A minibinder for a sepiapterin reductase-like protein

A lone cysteine lies on a helix flanking the binding site of this sepiapterin reductase-like protein from Branchiostoma lanceolatum. The starting 63-residue minibinder laid its helix against that flank and paired its third strand with a target strand. All structures were computer-generated, and the effects on binding were predicted from them, not measured.

Target sequence: MEDTTAYPALFFDIFADTQPGAFKNALMIHNAGTVGDVSKKAAEHSDPQILNKYYATNLTSVIALTAKFMQVFPCTDVRRTVVNISSAAAVEPLAHHALYCSGKAARNVFFKVMAEEEPDVRVLSYSPGPLDTDMLQTVRSCGDKKVEDRFNAMESKGLILSPDHSAKHMCTLLEEDKFKSGAFLDVFDRFSL

Starting binder: MRRRRSYSFQFVEEAFRHALRFRRARRYRLRVFFVGDLAIFVLETPDIAVLIVNNAADYLRAR

Computed backbone of the complex, before any changes:
């Protein structure tokens, strides 16, 4: 069983040597996530211990770390930003990815709620696009000529983005600071409302 | 083990590089903590604290 009871002590250690008053800005980026057991349909996920471990990593830790971040960096002196690295799977169903879809959807909604509750915190759910990228590895390794041809055509048209390009775009959105707090944007979007 | 650096790792590196250039940091402190399946990077400059939470597996391959 993955043990979330250790989280309070471990999270304390992360911040133990941080002096919050030393900073004008604090940024937290939730970039962790796993697809889960993609051999299973939604109805086949029957082991609660495996499910608890999955959501501990993919949801509980996100929520609990964010709460600790907010406690460490109170609103009076620090501009706080929280980024939830999300996916199209948060809003589009994908067969054999029920845990991934549900986890990402739950994170998206959680951060929309947080944005409503905390007007002094800037909150962004960001999908980095095709560089979410285990899918790209699968495409290149699958041996299917039609799949490879589609990928190559997209690449030749500049539609496959590097991790550095997607990270730079995210940082540009954060620097411009014009997004609505709680928004869900992808690498190709500019989300005004 | 299929690769030395995941795309997630490259994403983190580019985000930190951009943040350091944007803040014109002359010095910084980087610490890493492992919590269960997570690797948490803490970057501190004189102006900004940046925390990035990642899959530990992307930075370690236990054998």
């Amino acid at each position: 069983m993955e043990d979330t009871t250790a989280y309070p002590a471990l999270f304390f250690d992360i911040f133990a040597d941080t002096q919050p008053g030393a900073f004008k800005n604090a940024l937290m980026i939730h970039n962790a996530g796993t697809v889960g057991d993609v051999s299973k349909k939604a109805a086949e996920h029957s082991d609660p211990q495996i499910l608890n471990k999955y959501y501990a990593t993919n949801l509980t830790s996100v929520i609990a770390l964010t709460a600790k971040f907010m406690q460490v960096f109170p609103c009076t002196d620090v501009r706080r930003t929280v980024v939830n690295i999300s996916s199209a799977a948060a809003v589009e169903p994908l067969a054999h990815h029920a845990l991934y879809c549900s986890g990402k959807a739950a994170r998206n909604v959680f951060f929309k709620v947080m944005a409503e509750e905390e007007p002094d915190v800037r909150v962004l759910s960001y999908s980095p696009g095709p560089l979410d990228t285990d899918m790209l590895q699968t495409v290149r390794s699958c041996g299917d000529k039609k799949v490879e041809d589609r990928f190559n055509a997209m690449e030749s048209k500049g539609l496959i983005l590097s991790p550095d390009h997607s990270a730079k775009h995210m940082c540009t959105l954060l620097e411009e600071d014009k997004f609505k707090s709680g928004a869900f944007l992808d690498v190709f979007d500019r989300f005004s409302l | 083990m299929r690769r030395r650096r995941s795309y997630s790792f490259q994403f983190v590196e580019e985000a930190f590089r951009h943040a350091l250039r944007f803040r014109r940091a002359r010095r910084y402190r980087l610490r890493v903590f492992f919590v269960g399946d997570l690797a948490i990077f803490v970057l501190e400059t004189p102006d900004i604290a940046v925390l990035i939470v990642n899959n530990a597996a992307d930075y370690l391959r236990a054998r």

Each trial was compared with the baseline, the best design so far, and swaps were carried forward only where stated.

1. The short verdict on Tyr7Arg with Phe33Tyr was no predicted change in binding. On the binder's helix, position 7 traded packing on target Pro163 for Thr133. On its first strand, Tyr33 kept an aromatic ring against target Ile14.

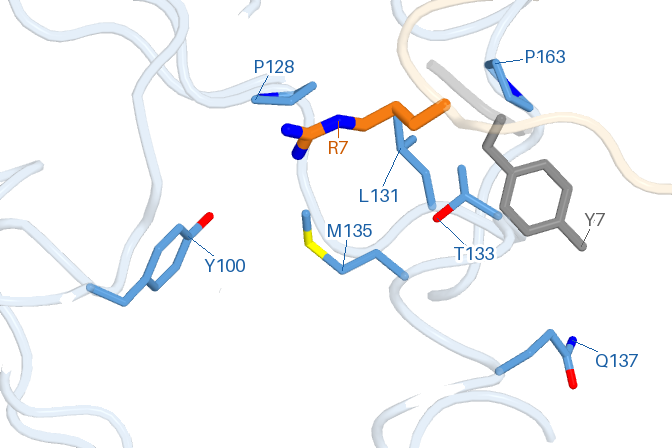
Tyr7Arg is shown with the old side chain gray, the new one orange, and target residues, including Thr133 and Pro163, blue. Throughout, dashed lines are the polar contacts of just the one model drawn; the text follows the consensus of the predictions, so the two can differ.

2. Tyr7Arg with Phe22Arg made no appreciable difference to predicted complex formation. Binder Arg7 hydrogen-bonded to target Asn31 and lay against Leu131, while farther along the helix position 22 lost its packing on target Glu175. The two changes may have offset each other.

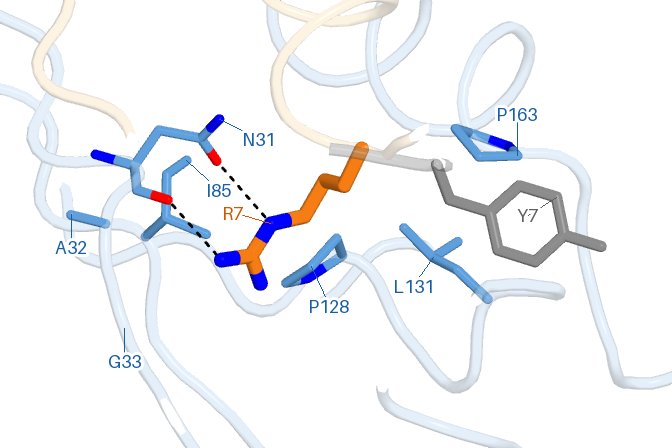
Tyr7Arg is shown with target Asn31, Leu131 and Pro163.

3. What Phe22Arg and Asn54Gln did, in essence, was leave predicted binding as it was. Binder Arg22 formed a salt bridge with target Glu175, and Gln54, on the third strand, preserved the hydrogen bond to target Asn31. The new charge pair may barely have repaid the cost of shedding water.

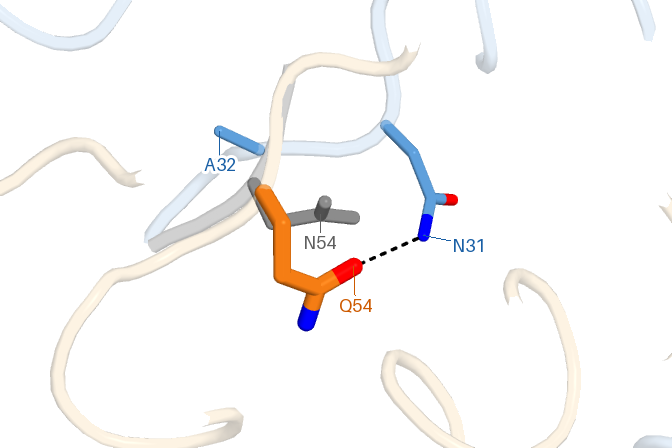
Asn54Gln is shown beside target Asn31 and Ala32.

4. Swapped into the baseline, Tyr7Arg and Glu44Pro impaired predicted binding. Binder position 44, on the second strand, lost target Thr18 and Phe23, Arg7 found no stable partner, and the binder shifted. Since Arg7 had been tolerated before, the likelier cause was proline, which lacks the amide hydrogen used in strand pairing.

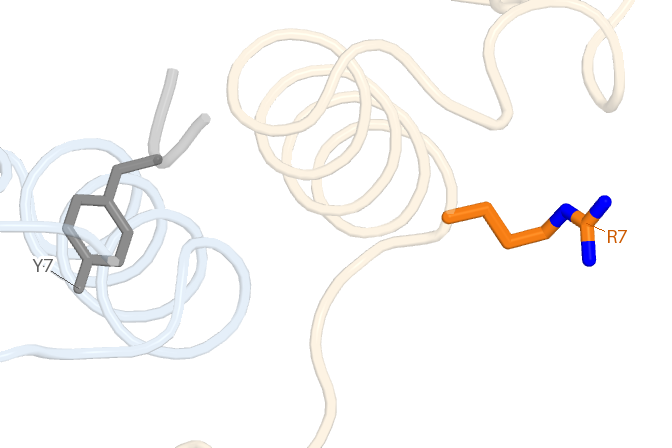
Tyr7Arg is shown with the old binder laid onto the new pose and no target residue near enough to draw.

5. The Asp47Gly and Ala49Met variant was expected to bind about as tightly as the baseline. Both binder positions kept their backbone hydrogen bonds to the target. Methionine extended from target Phe23 and Phe73 to Ile14 and Phe15, so this hydrophobic patch appeared to accept extra bulk without needing it.

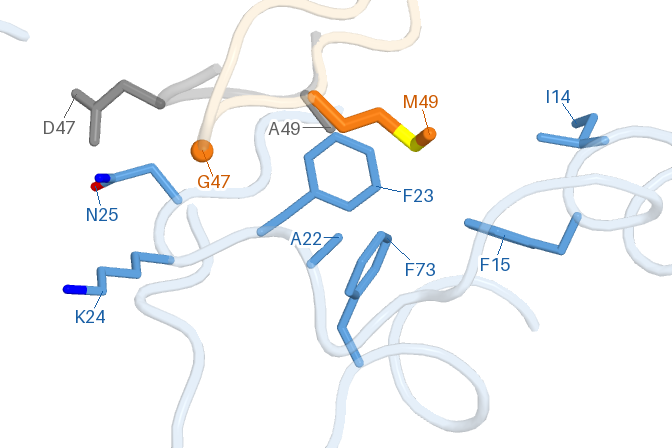
Ala49Met and Asp47Gly are shown with target Ile14, Phe15, Phe23, Lys24, Asn25 and Phe73.

6. In short, Gln10Arg with Glu44Asp brought no predicted change. Arg10, on the binder's helix, stayed against target Pro163 and added a salt bridge to Asp164. The shorter binder Asp44 still touched target Phe23 but lost the hydrogen bond to Thr18, perhaps cancelling any benefit.

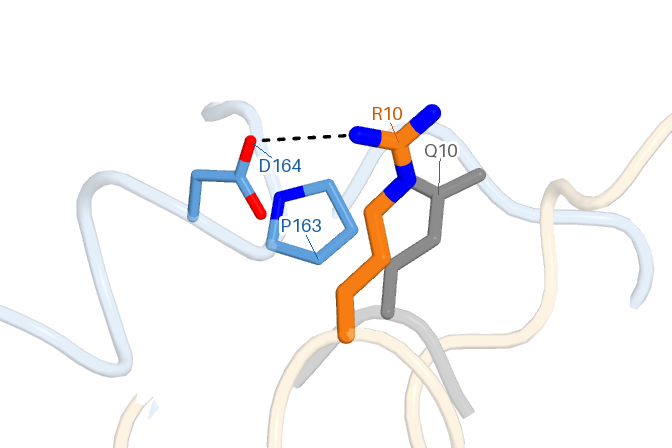
Gln10Arg is shown beside target Pro163 and Asp164.

7. For Val42Pro with Leu51Lys, the predicted consequence was a large loss of binding. Binder Val42 had only grazed target Ile14, whereas Leu51 had nestled among target Phe15, Met28 and Phe69. The variant could not be placed reliably. Burying a charge and disrupting the second strand were both plausible causes.

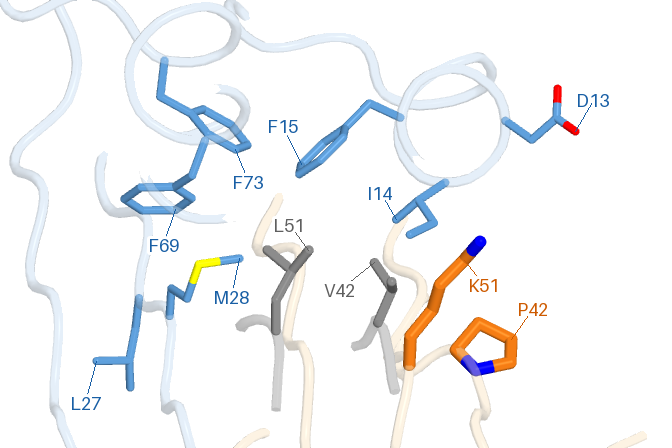
Leu51Lys and Val42Pro are laid onto the earlier pose, near target Ile14, Phe15, Met28 and Phe69.

8. Ile48Asn and Val50Met essentially left modelled binding where it stood. On the binder's third strand, Asn48 replaced packing on target Asn25 with a hydrogen bond, and Met50 still rested on target Leu27. Each new side chain suited its partner, polar with polar and nonpolar with nonpolar.

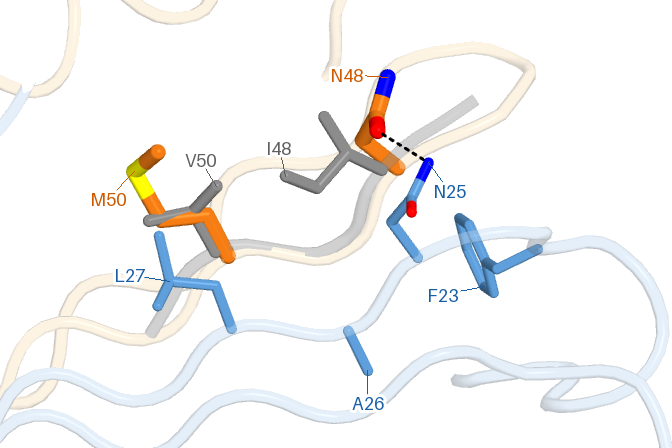
Ile48Asn and Val50Met are shown with target Asn25 and Leu27.

9. Introduced into the baseline, Phe22Arg and Ala49Pro weakened predicted binding. Binder Arg22 again paired with target Glu175. Binder Pro49 retained packing on target Phe23 and Phe73 but lost the backbone hydrogen bond to Asn25. That gap in the strand pairing probably explained the loss, as Arg22 had been tolerated earlier.

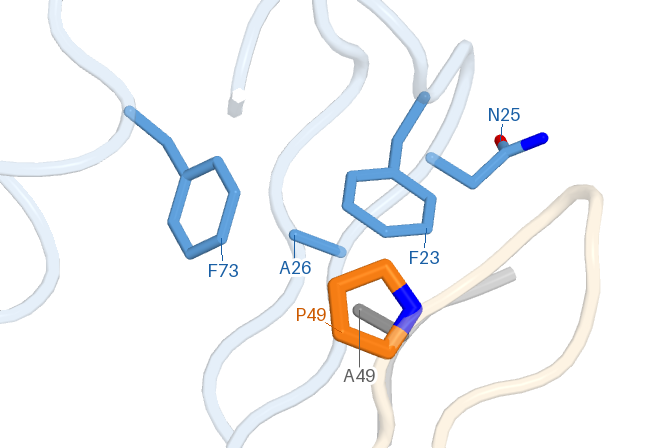
Ala49Pro is shown with target Phe23, Asn25, Ala26 and Phe73.

10. The Arg29Met and Ala49Asp variant was predicted to bind far less tightly than the baseline. On the binder's first strand, position 29 lost its salt bridge and hydrogen bond to target Asp17. Binder Asp49 left target Phe23 and Phe73 and gave up its backbone pairing, though it still met Asn25. A carboxylate probably suited the aromatic patch poorly, but neither swap was tested alone.

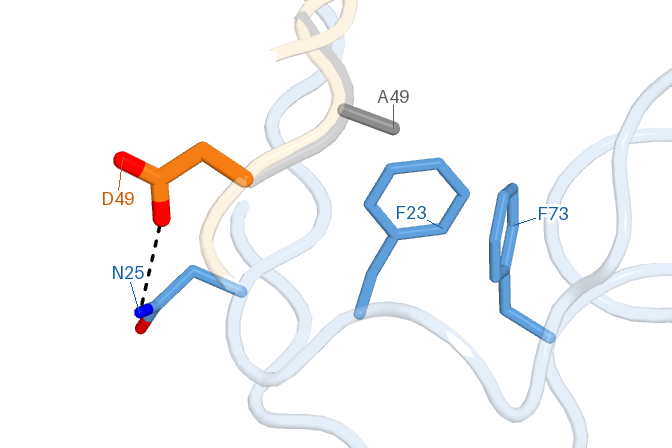
Ala49Asp is shown with target Phe23, Asn25 and Phe73.

11. The verdict on Val35Phe with Asp47Gln was no computed change in binding. The larger ring on the binder's first strand kept target Tyr7 and Leu10 and exchanged Phe11 for Ala6. Binder loop position 47 still bonded to target Lys24 and Asn25 through its backbone, which may explain its tolerance of both glycine and glutamine.

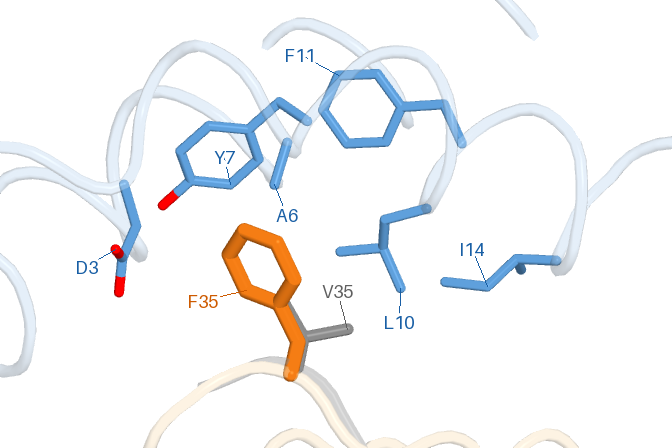
Val35Phe is shown with target Ala6, Tyr7, Leu10 and Phe11.

12. Tyr7Leu with Glu14Gln had little consequence for predicted complex formation. Binder Leu7 added target Asp132 and Thr133 to its Pro163 contact, and Gln14 removed a negative charge beside target Asp164. Both changes looked favorable, so the contacts did not explain the result.

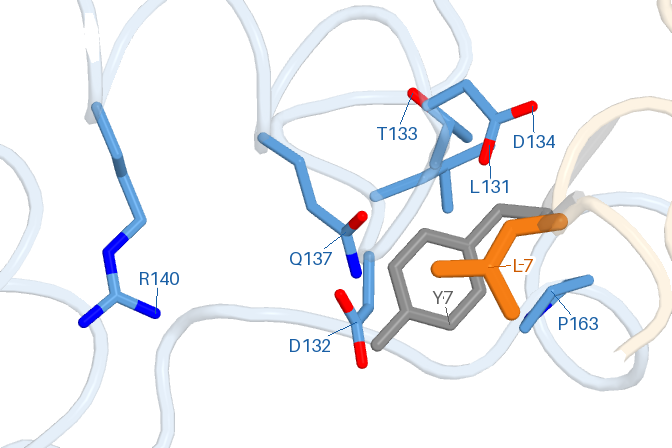
Tyr7Leu is shown with target Asp132, Thr133 and Pro163.

13. What Glu44Leu and Val53Pro did was boost predicted binding, and both entered the baseline. Binder Leu44 gave up the hydrogen bond to target Thr18 but offered Phe23 a nonpolar neighbor. Binder Pro53, late in the third strand, lost the backbone bond to target Ile29, kept those to Asn31 and Ala32, and added Met28 to its packing on His30 and Leu65. Better hydrophobic matching or a stiffer backbone may have helped, but the swaps were not separated.

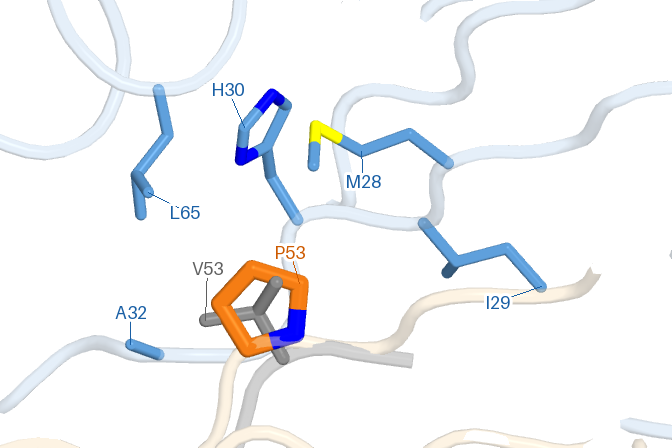
Val53Pro is shown with target Met28, Ile29, His30, Ala32 and Leu65.

14. Swapped into the new baseline, Phe22Arg and Asn54Gln did not appreciably alter predicted binding. Binder Arg22 leaned on target Glu175 without a salt bridge, and Gln54 maintained the hydrogen bond to target Asn31. Each largely repeated its predecessor's role.

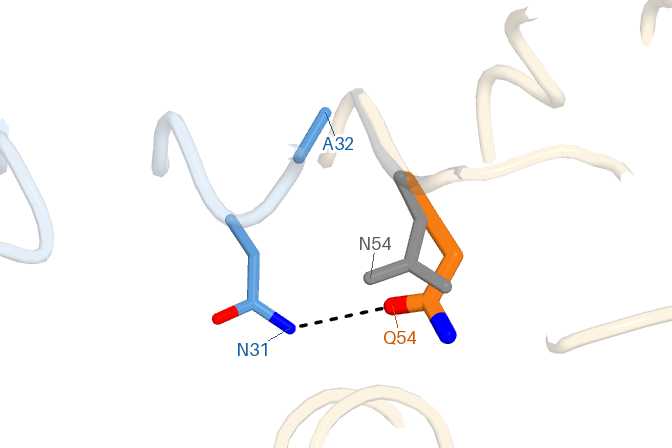
Asn54Gln is shown with target Asn31 and Ala32.

15. The Ala19Leu and Phe22Arg variant was predicted to bind more tightly than the baseline, and replaced it. On the binder's helix, Ala19 had lacked a lasting contact, whereas leucine reached target Leu27 and the flanking cysteine, Cys171. Binder Arg22 also touched that cysteine, hydrogen-bonded to target Thr172 and formed a salt bridge with Glu175. Earlier variants with Arg22 had brought no gain, suggesting that leucine contributed directly or helped seat the arginine.

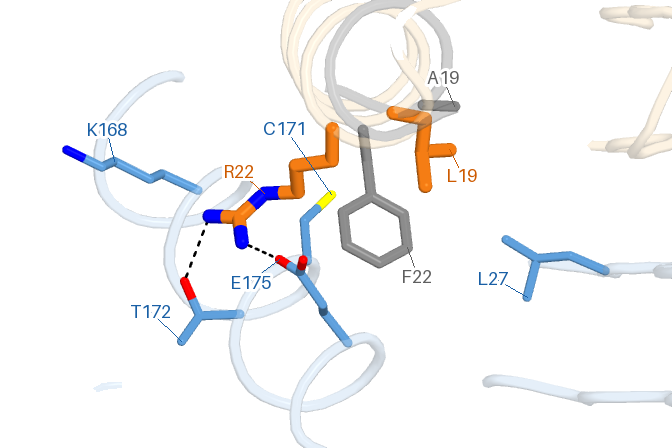
Phe22Arg and Ala19Leu are shown with target Leu27, Cys171, Thr172 and Glu175.

16. In brief, Phe11Asp with Glu14Val gave worse predicted binding. Binder Phe11 had lain against target Ile85, Ser166, Ala167 and Met170; aspartate held none of them, and the binder moved. Binder Val14 still touched target Asp164 but lost Pro163. Replacing an aromatic anchor with a charge seemed the likelier cause.

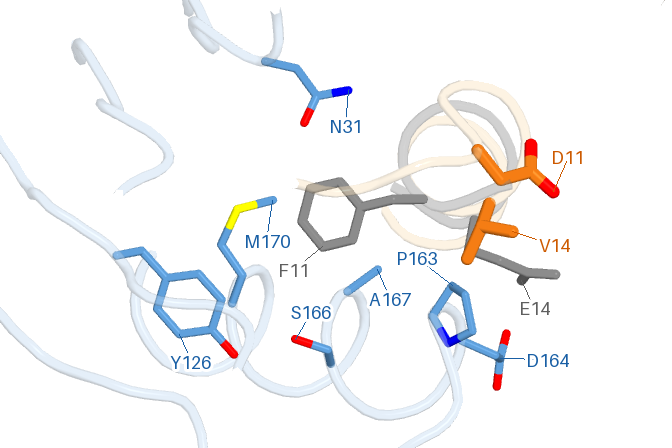
Phe11Asp and Glu14Val are shown with target Pro163, Asp164, Ser166, Ala167 and Met170.

17. Ala15Thr with Asn54Gln made no real difference to predicted complex formation. On the binder's helix, Thr15 settled against target Met170, which alanine had only brushed, while Gln54 again bonded to target Asn31. The added packing was perhaps too modest to matter.

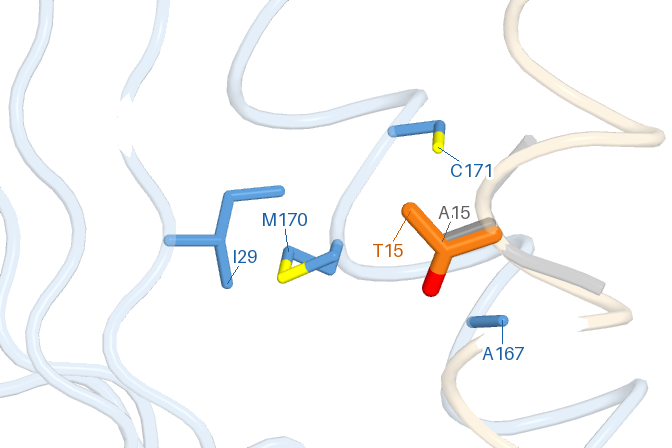
Ala15Thr is shown with target Ile29, Ala167, Met170 and Cys171.

The best design came from trial 15 and carried Ala19Leu, Phe22Arg, Glu44Leu and Val53Pro. It was predicted to bind far better than the start, with a confidently modelled interface.

Final binder: MRRRRSYSFQFVEEAFRHLLRRRRARRYRLRVFFVGDLAIFVLLTPDIAVLIPNNAADYLRAR

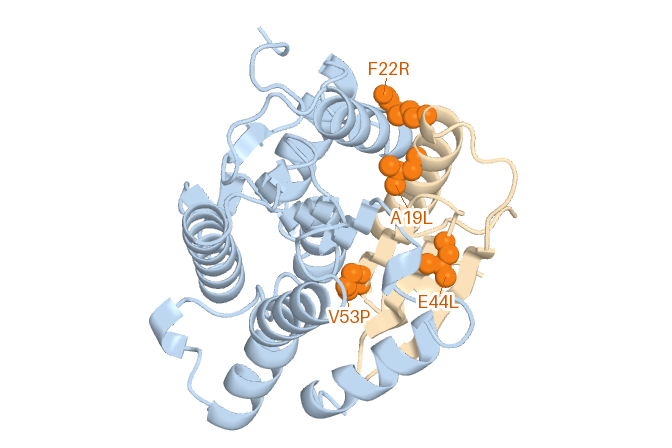
The final complex is shown with the target pale blue, the binder pale orange, and side chains that differ from the start as orange spheres.

Overall, the predictions favored a binder whose residues 47 to 53 paired backbone to backbone with target Lys24 through Ala32. Along that stretch they favored nonpolar side chains: alanine or methionine at 49, leucine at 51, and proline at 53 together with leucine at nearby 44. On the binder's helix, they favored phenylalanine at 11, and leucine at 19 combined with arginine at 22, facing target Cys171 and Glu175. Binder positions 7, 47 and 54 were more forgiving. The changes to avoid, each inferred from paired swaps, were charges at binder positions 11, 49 and 51, proline at 42, 44 or 49, and possibly loss of the bridge from binder Arg29 to target Asp17.